# Binding a helix and loop of a Eubacteriales multidrug transporter

The target is a multidrug transporter from Eubacteriales, possibly just one domain of it.

Target sequence: MDWSKADWKLFCACIGEWQETYIKRLNEQYIEILSGDGLASDKFWKLNQRIQEDKKNLGVKMSLRKPDIALTLVNLLNENVISLDDLNGFSKELQENVKQLKTRLVERE

The site joins a helical face of the target, from W8 to I23, with its K55 and its loop from V60 to K66. The binder is a 72-residue helical miniprotein.

Starting binder: SLSLKEKVKILVTGVEEYLKENNIPHGGFRYSYFDDLEQATTEDEVYEIKQSIIDFLEGLNDAGIDLSEFLQ

Predicted complex (target, then binder):
């Protein structure tokens, strides 16, 4: 599959900062889990379960592949880490692919 | 002699240290790739992981972050 070298370049330049933004929000949620009422053991295992789930999220996992650009962008949009305005620098082909993927996910809910 | 997996771990570690030294966000770079490497059971899988690292480094290098020492 051929995607634009310019799209990959821009994605690589941006993804680190976007992931830091998302992980910062996750860390705030982890603090809430630990700060709440209840048994210490319940908090510990809830945090463990949550981290195991979150580390699979494309907004967290750094080992991303070139074919995953569009899906990664959709995930970041759905998590409100980025907006459609953040896509303006990408090719029209990639922007349309992202919009189509996002529309399909909404229609299948 | 080092296995391919060990060579790739060394590459990942060196890149992460470089990114930290230059205050470049790395989103858990080492931990994500180490997790992938631990799941890999064949040399082909390790080679694919190495290729994805190289692809990412090339993307950053094209964007102006000099990673040429890691691209051989």
């Amino acid at each position: 599959m051929d995607w634009s070298k310019a799209d990959w370049k821009l994605f690589c330049a941006c993804i680190g900062e976007w992931q830091e933004t998302y992980i910062k929000r996750l860390n705030e949620q982890y603090i809430e889990i630990l700060s709440g009422d209840g048994l210490a053991s319940d908090k510990f295992w809830k945090l463990n379960q949550r981290i195991q789930e979150d580390k699979k999220n494309l907004g967290v996992k750094m080992s991303l592949r070139k074919p995953d650009i569009a899906l990664t962008l959709v995930n970041l949009l759905n998590e409100n880490v980025i907006s459609l305005d953040d896509l303006n620098g990408f090719s029209k082909e990639l922007q349309e692919n992202v919009k189509q993927l996002k529309t399909r996910l909404v229609e299948r809910e | 002699s080092l296995s391919l997996k060990e060579k790739v771990k060394i590459l990942v570690t060196g890149v992460e240290e470089y990114l930290k030294e230059n205050n470049i966000p790395h989103g858990g770079f080492r931990y994500s790739y180490f997790d992938d490497l631990e799941q890999a059971t064949t040399e082909d899988e390790v080679y694919e992981i190495k290729q994805s690292i190289i692809d990412f480094l090339e993307g950053l290098n094209d964007a102006g972050i000099d990673l040429s020492e890691f691209l051989q």

Every structure and outcome here comes from a model's prediction, and none from experiment. Each candidate is built on the running best and compared with it.

## 1. Y33->M/F56->N

The binder's Y33, in helix 2, rests on the target's S63, and its F56, in helix 3, lies against the target's C12 and M62. The short version: likely much worse binding. The model cannot place this binder with confidence. A small polar amide probably suits that hydrophobic patch poorly, though Y33->M may share the blame.

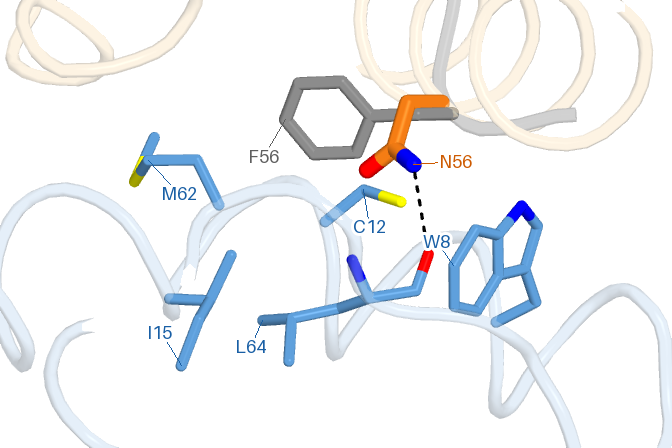
F56->N beside the target's C12 and M62, with the old side chain gray, the new one orange and target residues blue. Only one of the repeated predictions is pictured each time, with dashes for its possible hydrogen bonds; the description keeps to bonds found in a majority of the models.

## 2. P25->N/F56->M/D62->V

The binder's loop residue P25 touches the target's G16 and E17. In helix 3, F56 covers the target's C12 and M62, and D62 pairs with its K5. The predicted effect on the binder's hold: looser. N25 meets the target's E20 instead, M56 keeps only C12, and V62 makes no lasting contact. Reduced packing and the lost salt bridge could both matter.

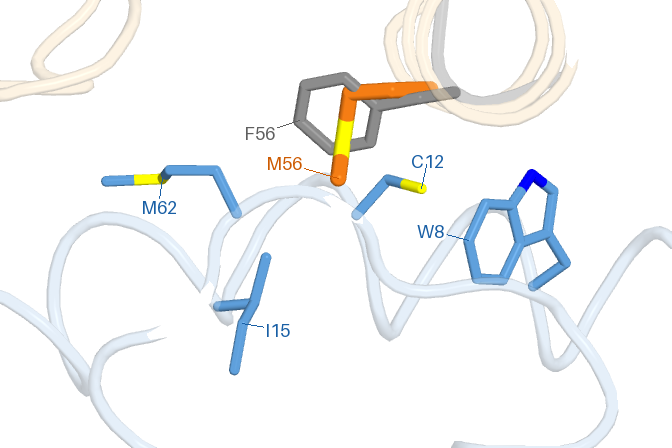
F56->M with the target's W8, C12, I15 and M62.

## 3. E48->D/D55->K/F56->W

In binder helix 3, E48 grazes the target's R65, D55 touches its W8 and K66, and F56 its C12 and M62. Carrying these changes, the binder is probably far weaker than the running best. No reliable pose emerges. Tryptophan may be too bulky, or lysine unwelcome near the target's K66.

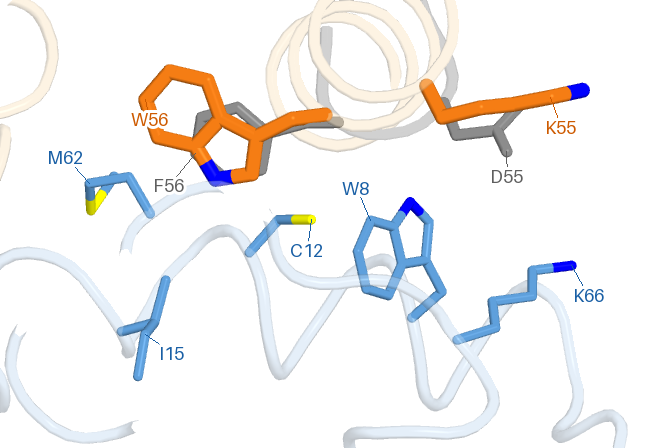
F56->W and D55->K among the target's W8, C12, M62 and K66.

## 4. G28->S/D44->E

The binder's loop residue G28 brushes the target's M62, while D44, in helix 3, has no steady partner. Per the model, this pair probably enhances recognition, and it becomes the running best. S28 hydrogen-bonds to the target's V60 backbone, while E44 stays uninvolved. The binder's D35 gains a salt bridge to the target's K61, and F56 trades M62 for I15 and L64. A hydroxyl anchoring the target loop is a plausible cause, although it is not tested alone.

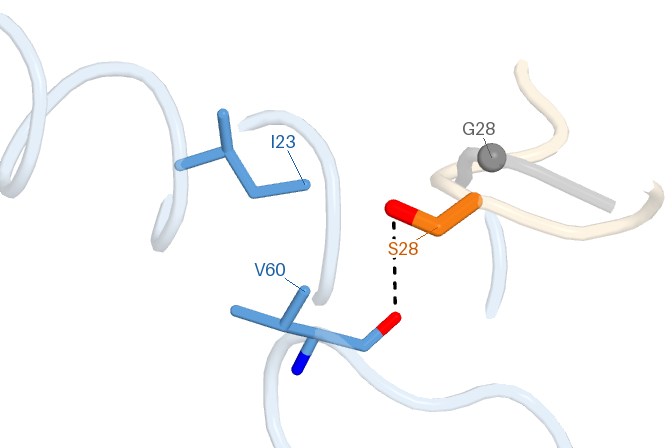
G28->S near the target's I23 and V60.

## 5. E17->K/N23->K/S52->N

The binder's E17 (helix 1) and N23 (loop) have no steady target contact, and S52 (helix 3) skims the target's L64 and R65. The short version: likely better binding, and all three changes carry forward. The new side chains touch no more than the old, though the binder's F56 regains the target's M62. The contacts do not single out a cause.

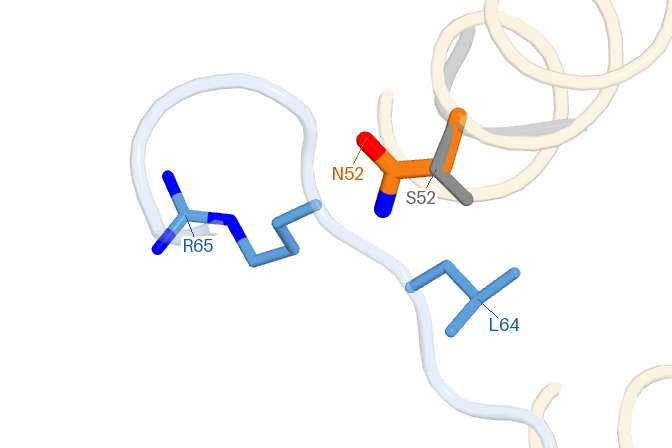
S52->N beside the target's L64 and R65.

## 6. S28->T/F29->V/D55->S

The binder's S28 hydrogen-bonds to the target's Q19 and V60, F29 (helix 2) leans on its M62, and D55 holds its W8. The predicted effect on the hold: looser. T28 keeps the Q19 bond and touches I15 but lets go of V60, while S55 adds a bond to W8. The binder's V29, S32 and F56 all miss the target's M62, and exposing that methionine is probably costly.

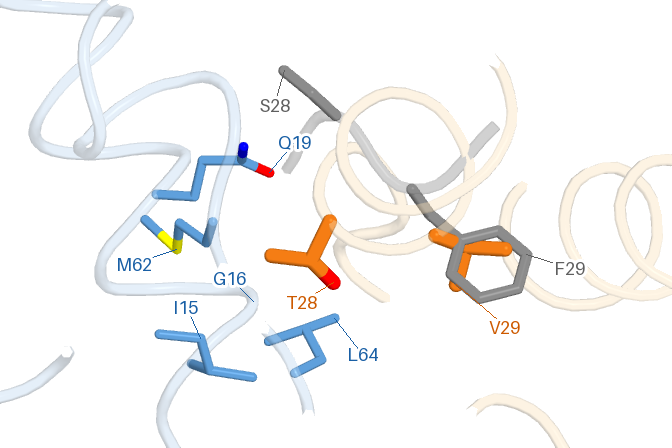
S28->T and F29->V near the target's I15, Q19 and M62, with the old binder laid onto the new pose.

## 7. K20->R/N52->S/G59->A

The binder's K20, in helix 1, has no steady partner. In helix 3, N52 skims the target's L64 and R65, and G59 just reaches its W8, K9 and C12. With these changes, the binder is probably weaker than the running best. A59 presses on W8 and C12, the other two gain nothing, and the binder's S28 loses its bond to the target's Q19. Even a methyl group may hold the helices apart.

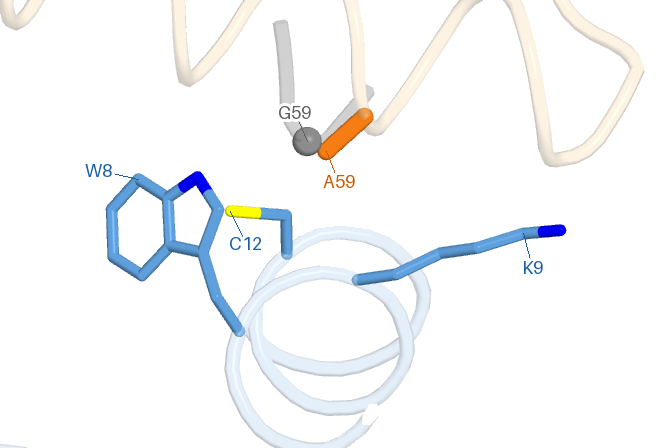
G59->A facing the target's W8, K9 and C12.

## 8. Y33->N/D36->Q/N52->E

In binder helix 2, Y33 lies on the target's M62 and D36 pairs with its K61, while N52 is marginal. Per the model, these changes probably impair recognition. E52 forms a salt bridge with the target's R65, but Q36 loses K61, and the binder's F29, S32 and N33 all leave M62. The new ion pair apparently cannot repay those losses.

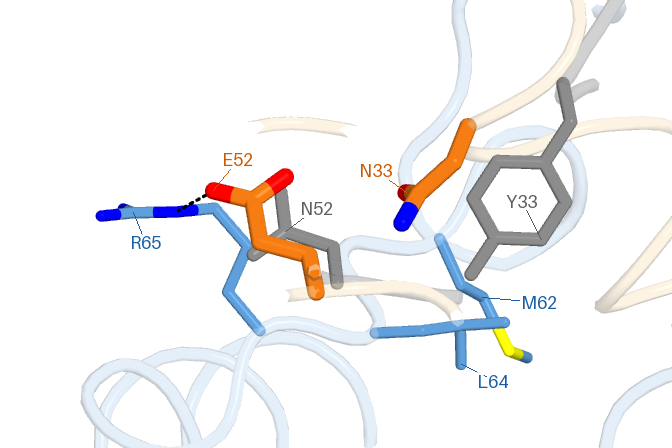
N52->E and Y33->N with the target's M62, L64 and R65.

## 9. Y33->I/E48->D/G59->F

The binder's Y33 covers the target's M62, E48 has no steady contact, and G59 sits close to the target helix. The short version: likely much worse binding. I33 only brushes the target's L64, and F59 spreads over its K5, W8, K9 and C12. The binder's D55 loses W8 and F56 loses I15, suggesting that the added ring acts as a wedge.

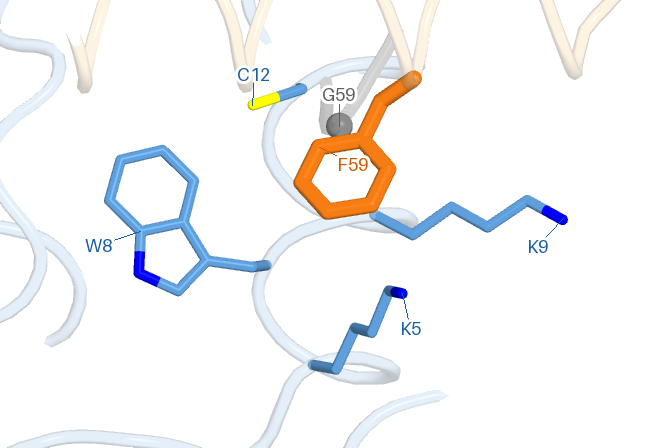
G59->F against the target's K5, W8, K9 and C12.

## 10. G27->E/L60->N

The backbone of the binder's loop residue G27 bonds to the target's E20, and L60, in helix 3, rests on its C12. The predicted effect on the hold: far looser. N60 still touches C12, but the pose shifts, E27 finds no partner, and the binder's S28 loses both hydrogen bonds. Glutamate may be repelled by E20, and asparagine offers less nonpolar surface than leucine.

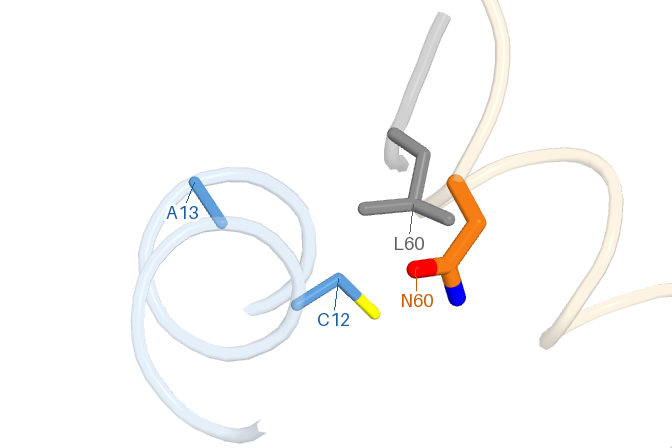
L60->N beside the target's C12 and A13.

## 11. G27->N/D36->Q

The binder's G27 bonds to the target's E20, and D36 pairs with its K61. Carrying these changes, the binder is probably weaker than the running best. N27 hardly reaches E20, and Q36 bonds to the target's M62 backbone instead. The binder's D35 also releases K61, and S28 releases Q19. Since even a neutral replacement loses the E20 bond, the loop may need glycine's backbone freedom.

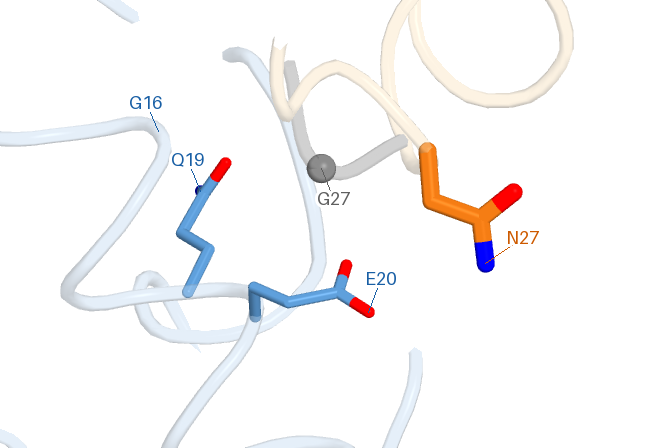
G27->N near the target's G16, Q19 and E20.

## 12. S32->I/F56->Y

The binder's S32, in helix 2, touches the target's K61 and M62 and bonds to the M62 backbone. F56 nestles among the target's C12, I15, M62 and L64. Per the model, this pair probably leaves recognition intact, and the running best stays. I32 gives up the hydrogen bond but touches K61 and L64, while Y56 exchanges M62 for W8. Keeping a six-membered aromatic ring seems to preserve enough packing.

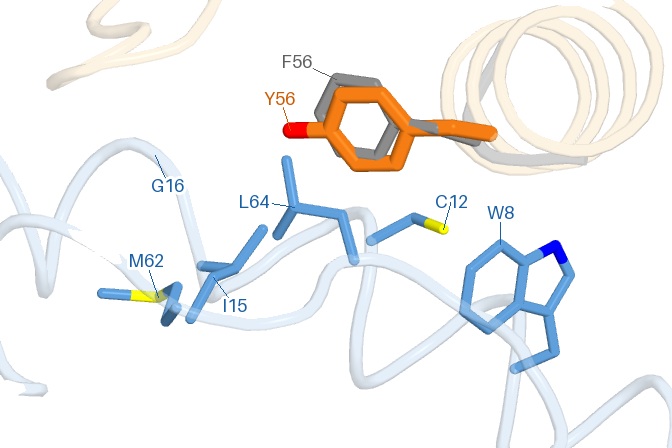
F56->Y among the target's W8, C12, I15, M62 and L64.

## 13. G27->R/S32->A/D55->F

The binder's G27, S32 and D55 hydrogen-bond to the target's E20, M62 and W8, respectively. The short version: likely much worse binding. R27 bonds to the target's Q19 and M62, but the E20 bond and both bonds from the binder's S28 vanish. A32 cannot hydrogen-bond through its side chain, and F55 keeps only the backbone link to W8. Arginine's new contacts may come at the expense of the loop's fit.

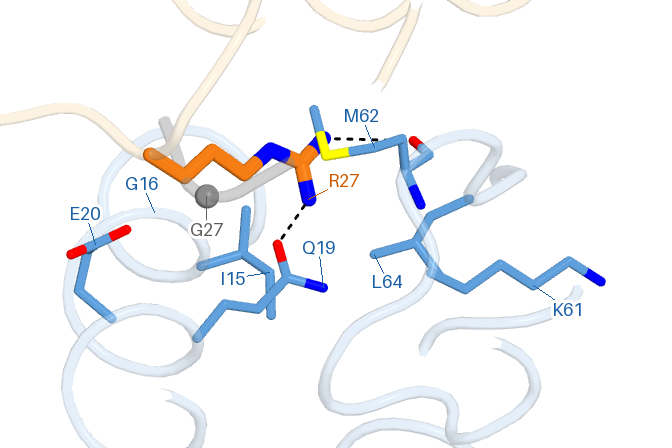
G27->R with the target's G16, Q19, E20 and M62.

## 14. F29->M/D55->R/G59->A

The binder's F29 touches the target's M62, D55 holds its W8, and G59 lies near its C12. The predicted effect on the hold: looser. M29 retains M62 and A59 meets C12, but R55 keeps only its backbone bond to W8. The binder's S28 loses both bonds, perhaps because bulk at position 59 tilts the binder.

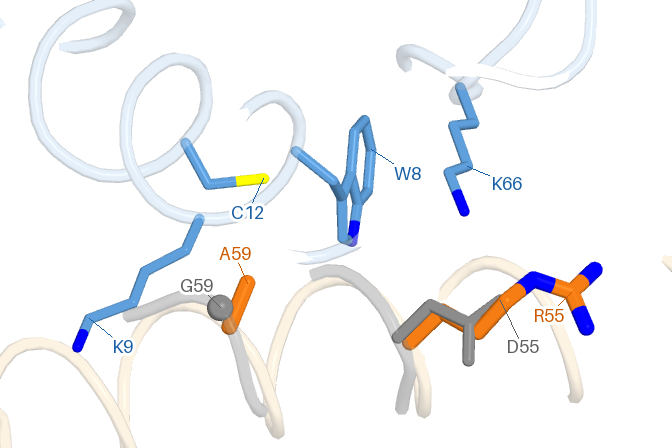
G59->A and D55->R near the target's W8, K9, C12 and K66.

## 15. G27->K/L60->F/D62->N

The binder's G27 bonds to the target's E20, L60 touches its C12, and D62 its K9. With these changes, the binder is probably far weaker than the running best. No dependable pose is found, so any reason is tentative, but crowding at position 27 or 60 is plausible.

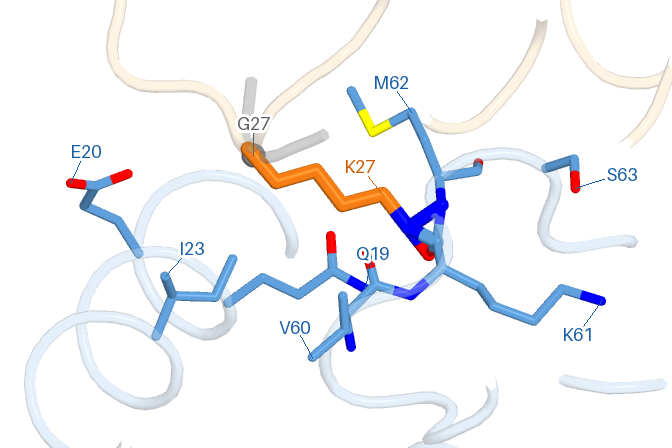
G27->K near the target's Q19, E20 and M62.

## 16. E48->D/N52->D/D55->R

Along binder helix 3, E48 has no steady partner, N52 skims the target's L64 and R65, and D55 holds its W8. Per the model, these changes probably impair recognition. D52 pairs with the target's R65, and R55 touches W8 and K66, yet the binder's F29 and S32 slip off M62. As in candidate 8, the R65 salt bridge accompanies lost methionine packing, and may pull the binder out of position.

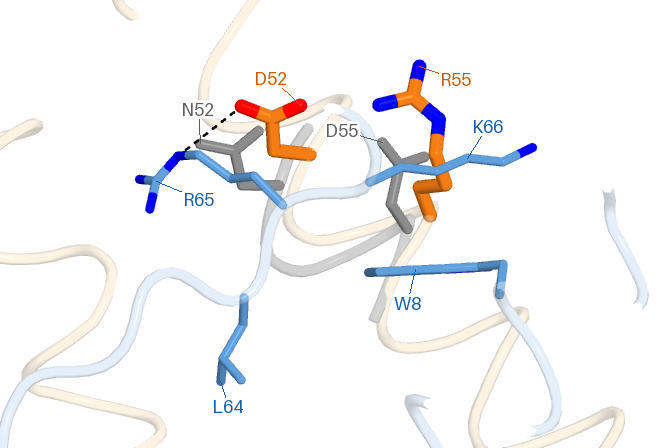
D55->R and N52->D with the target's W8, R65 and K66.

## 17. I10->S/H26->N

The binder's I10, in helix 1, has no steady target contact, and its loop residue H26 grazes the target's G16, Q19, E20 and M62. The short version: likely worse binding. N26 brushes only M62, while the binder's S28 loses the target's Q19 and F56 loses L64. The effect may be indirect, through the binder's fold or loop shape.

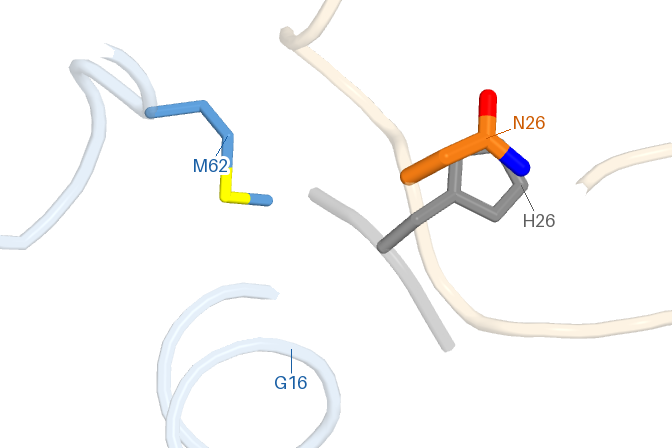
H26->N near the target's G16 and M62.

## 18. F56->H/L60->Q

The binder's F56 and L60 both cover the target's C12, with F56 extending to I15, M62 and L64. The predicted effect on the hold: far looser. The model settles on no trustworthy pose. Both replacements are polar and would probably be costly to bury in this patch.

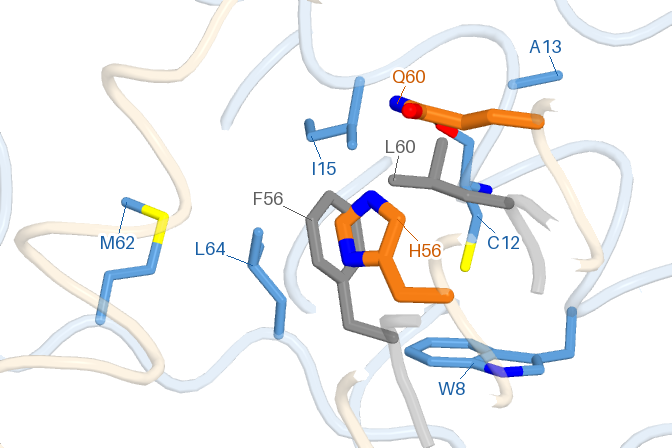
F56->H and L60->Q among the target's C12, I15, M62 and L64.

## 19. F29->Y/G59->Q

The binder's F29 rests on the target's M62, and G59 faces its W8, K9 and C12. Carrying these changes, the binder is probably far weaker than the running best. Its placement is too uncertain to give contacts. Glutamine may not fit between the helices, though the tyrosine hydroxyl could also interfere.

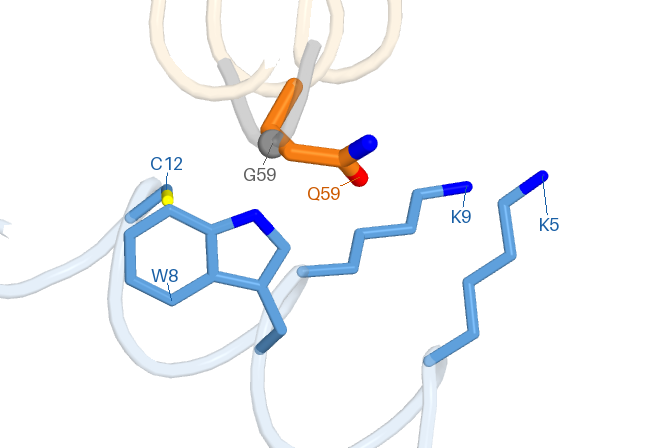
G59->Q facing the target's K5, W8, K9 and C12.

## The resulting design

The overall best is candidate 5, which carries E17->K/N23->K/G28->S/D44->E/S52->N. Its interface is modelled with confidence, and it is predicted to bind far better than the starting binder.

Final binder: SLSLKEKVKILVTGVEKYLKENKIPHGSFRYSYFDDLEQATTEEEVYEIKQNIIDFLEGLNDAGIDLSEFLQ

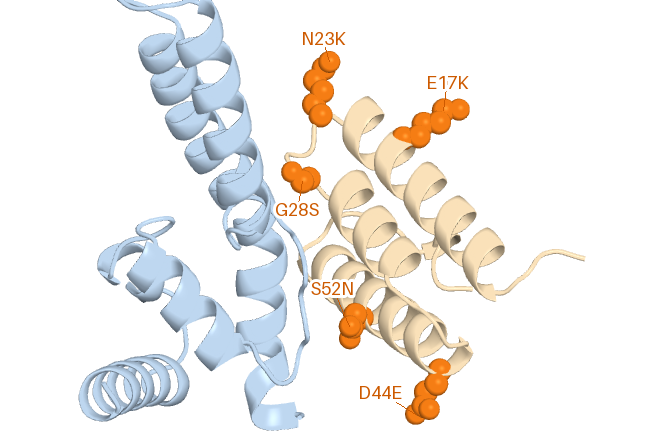
The final complex, with the target pale blue, the binder pale orange and side chains that differ from the start as orange spheres.

## What the target wants

Because every candidate combines changes, these preferences are inferences. The predictions favor a hydrophobic center, with phenylalanine at binder position 56 (tyrosine appears tolerated) over the target's C12, I15, M62 and L64, and leucine at 60 on C12. The binder's F29, S32 and Y33 close around the target's M62.

Around that center, they favor glycine at binder position 27 and serine at 28, bonding to the target's E20, Q19 and V60. Aspartates at 35 and 36 pair with its K61, aspartate at 55 holds its W8, and glycine at 59 lets the helices approach closely.

They disfavor side chains at binder positions 27 and 59, polar residues at 56 and 60, and larger rings such as W56 or F60. Extra contacts, including a salt bridge to the target's R65, bring no predicted gain when the M62 packing or the loop's hydrogen bonds are lost.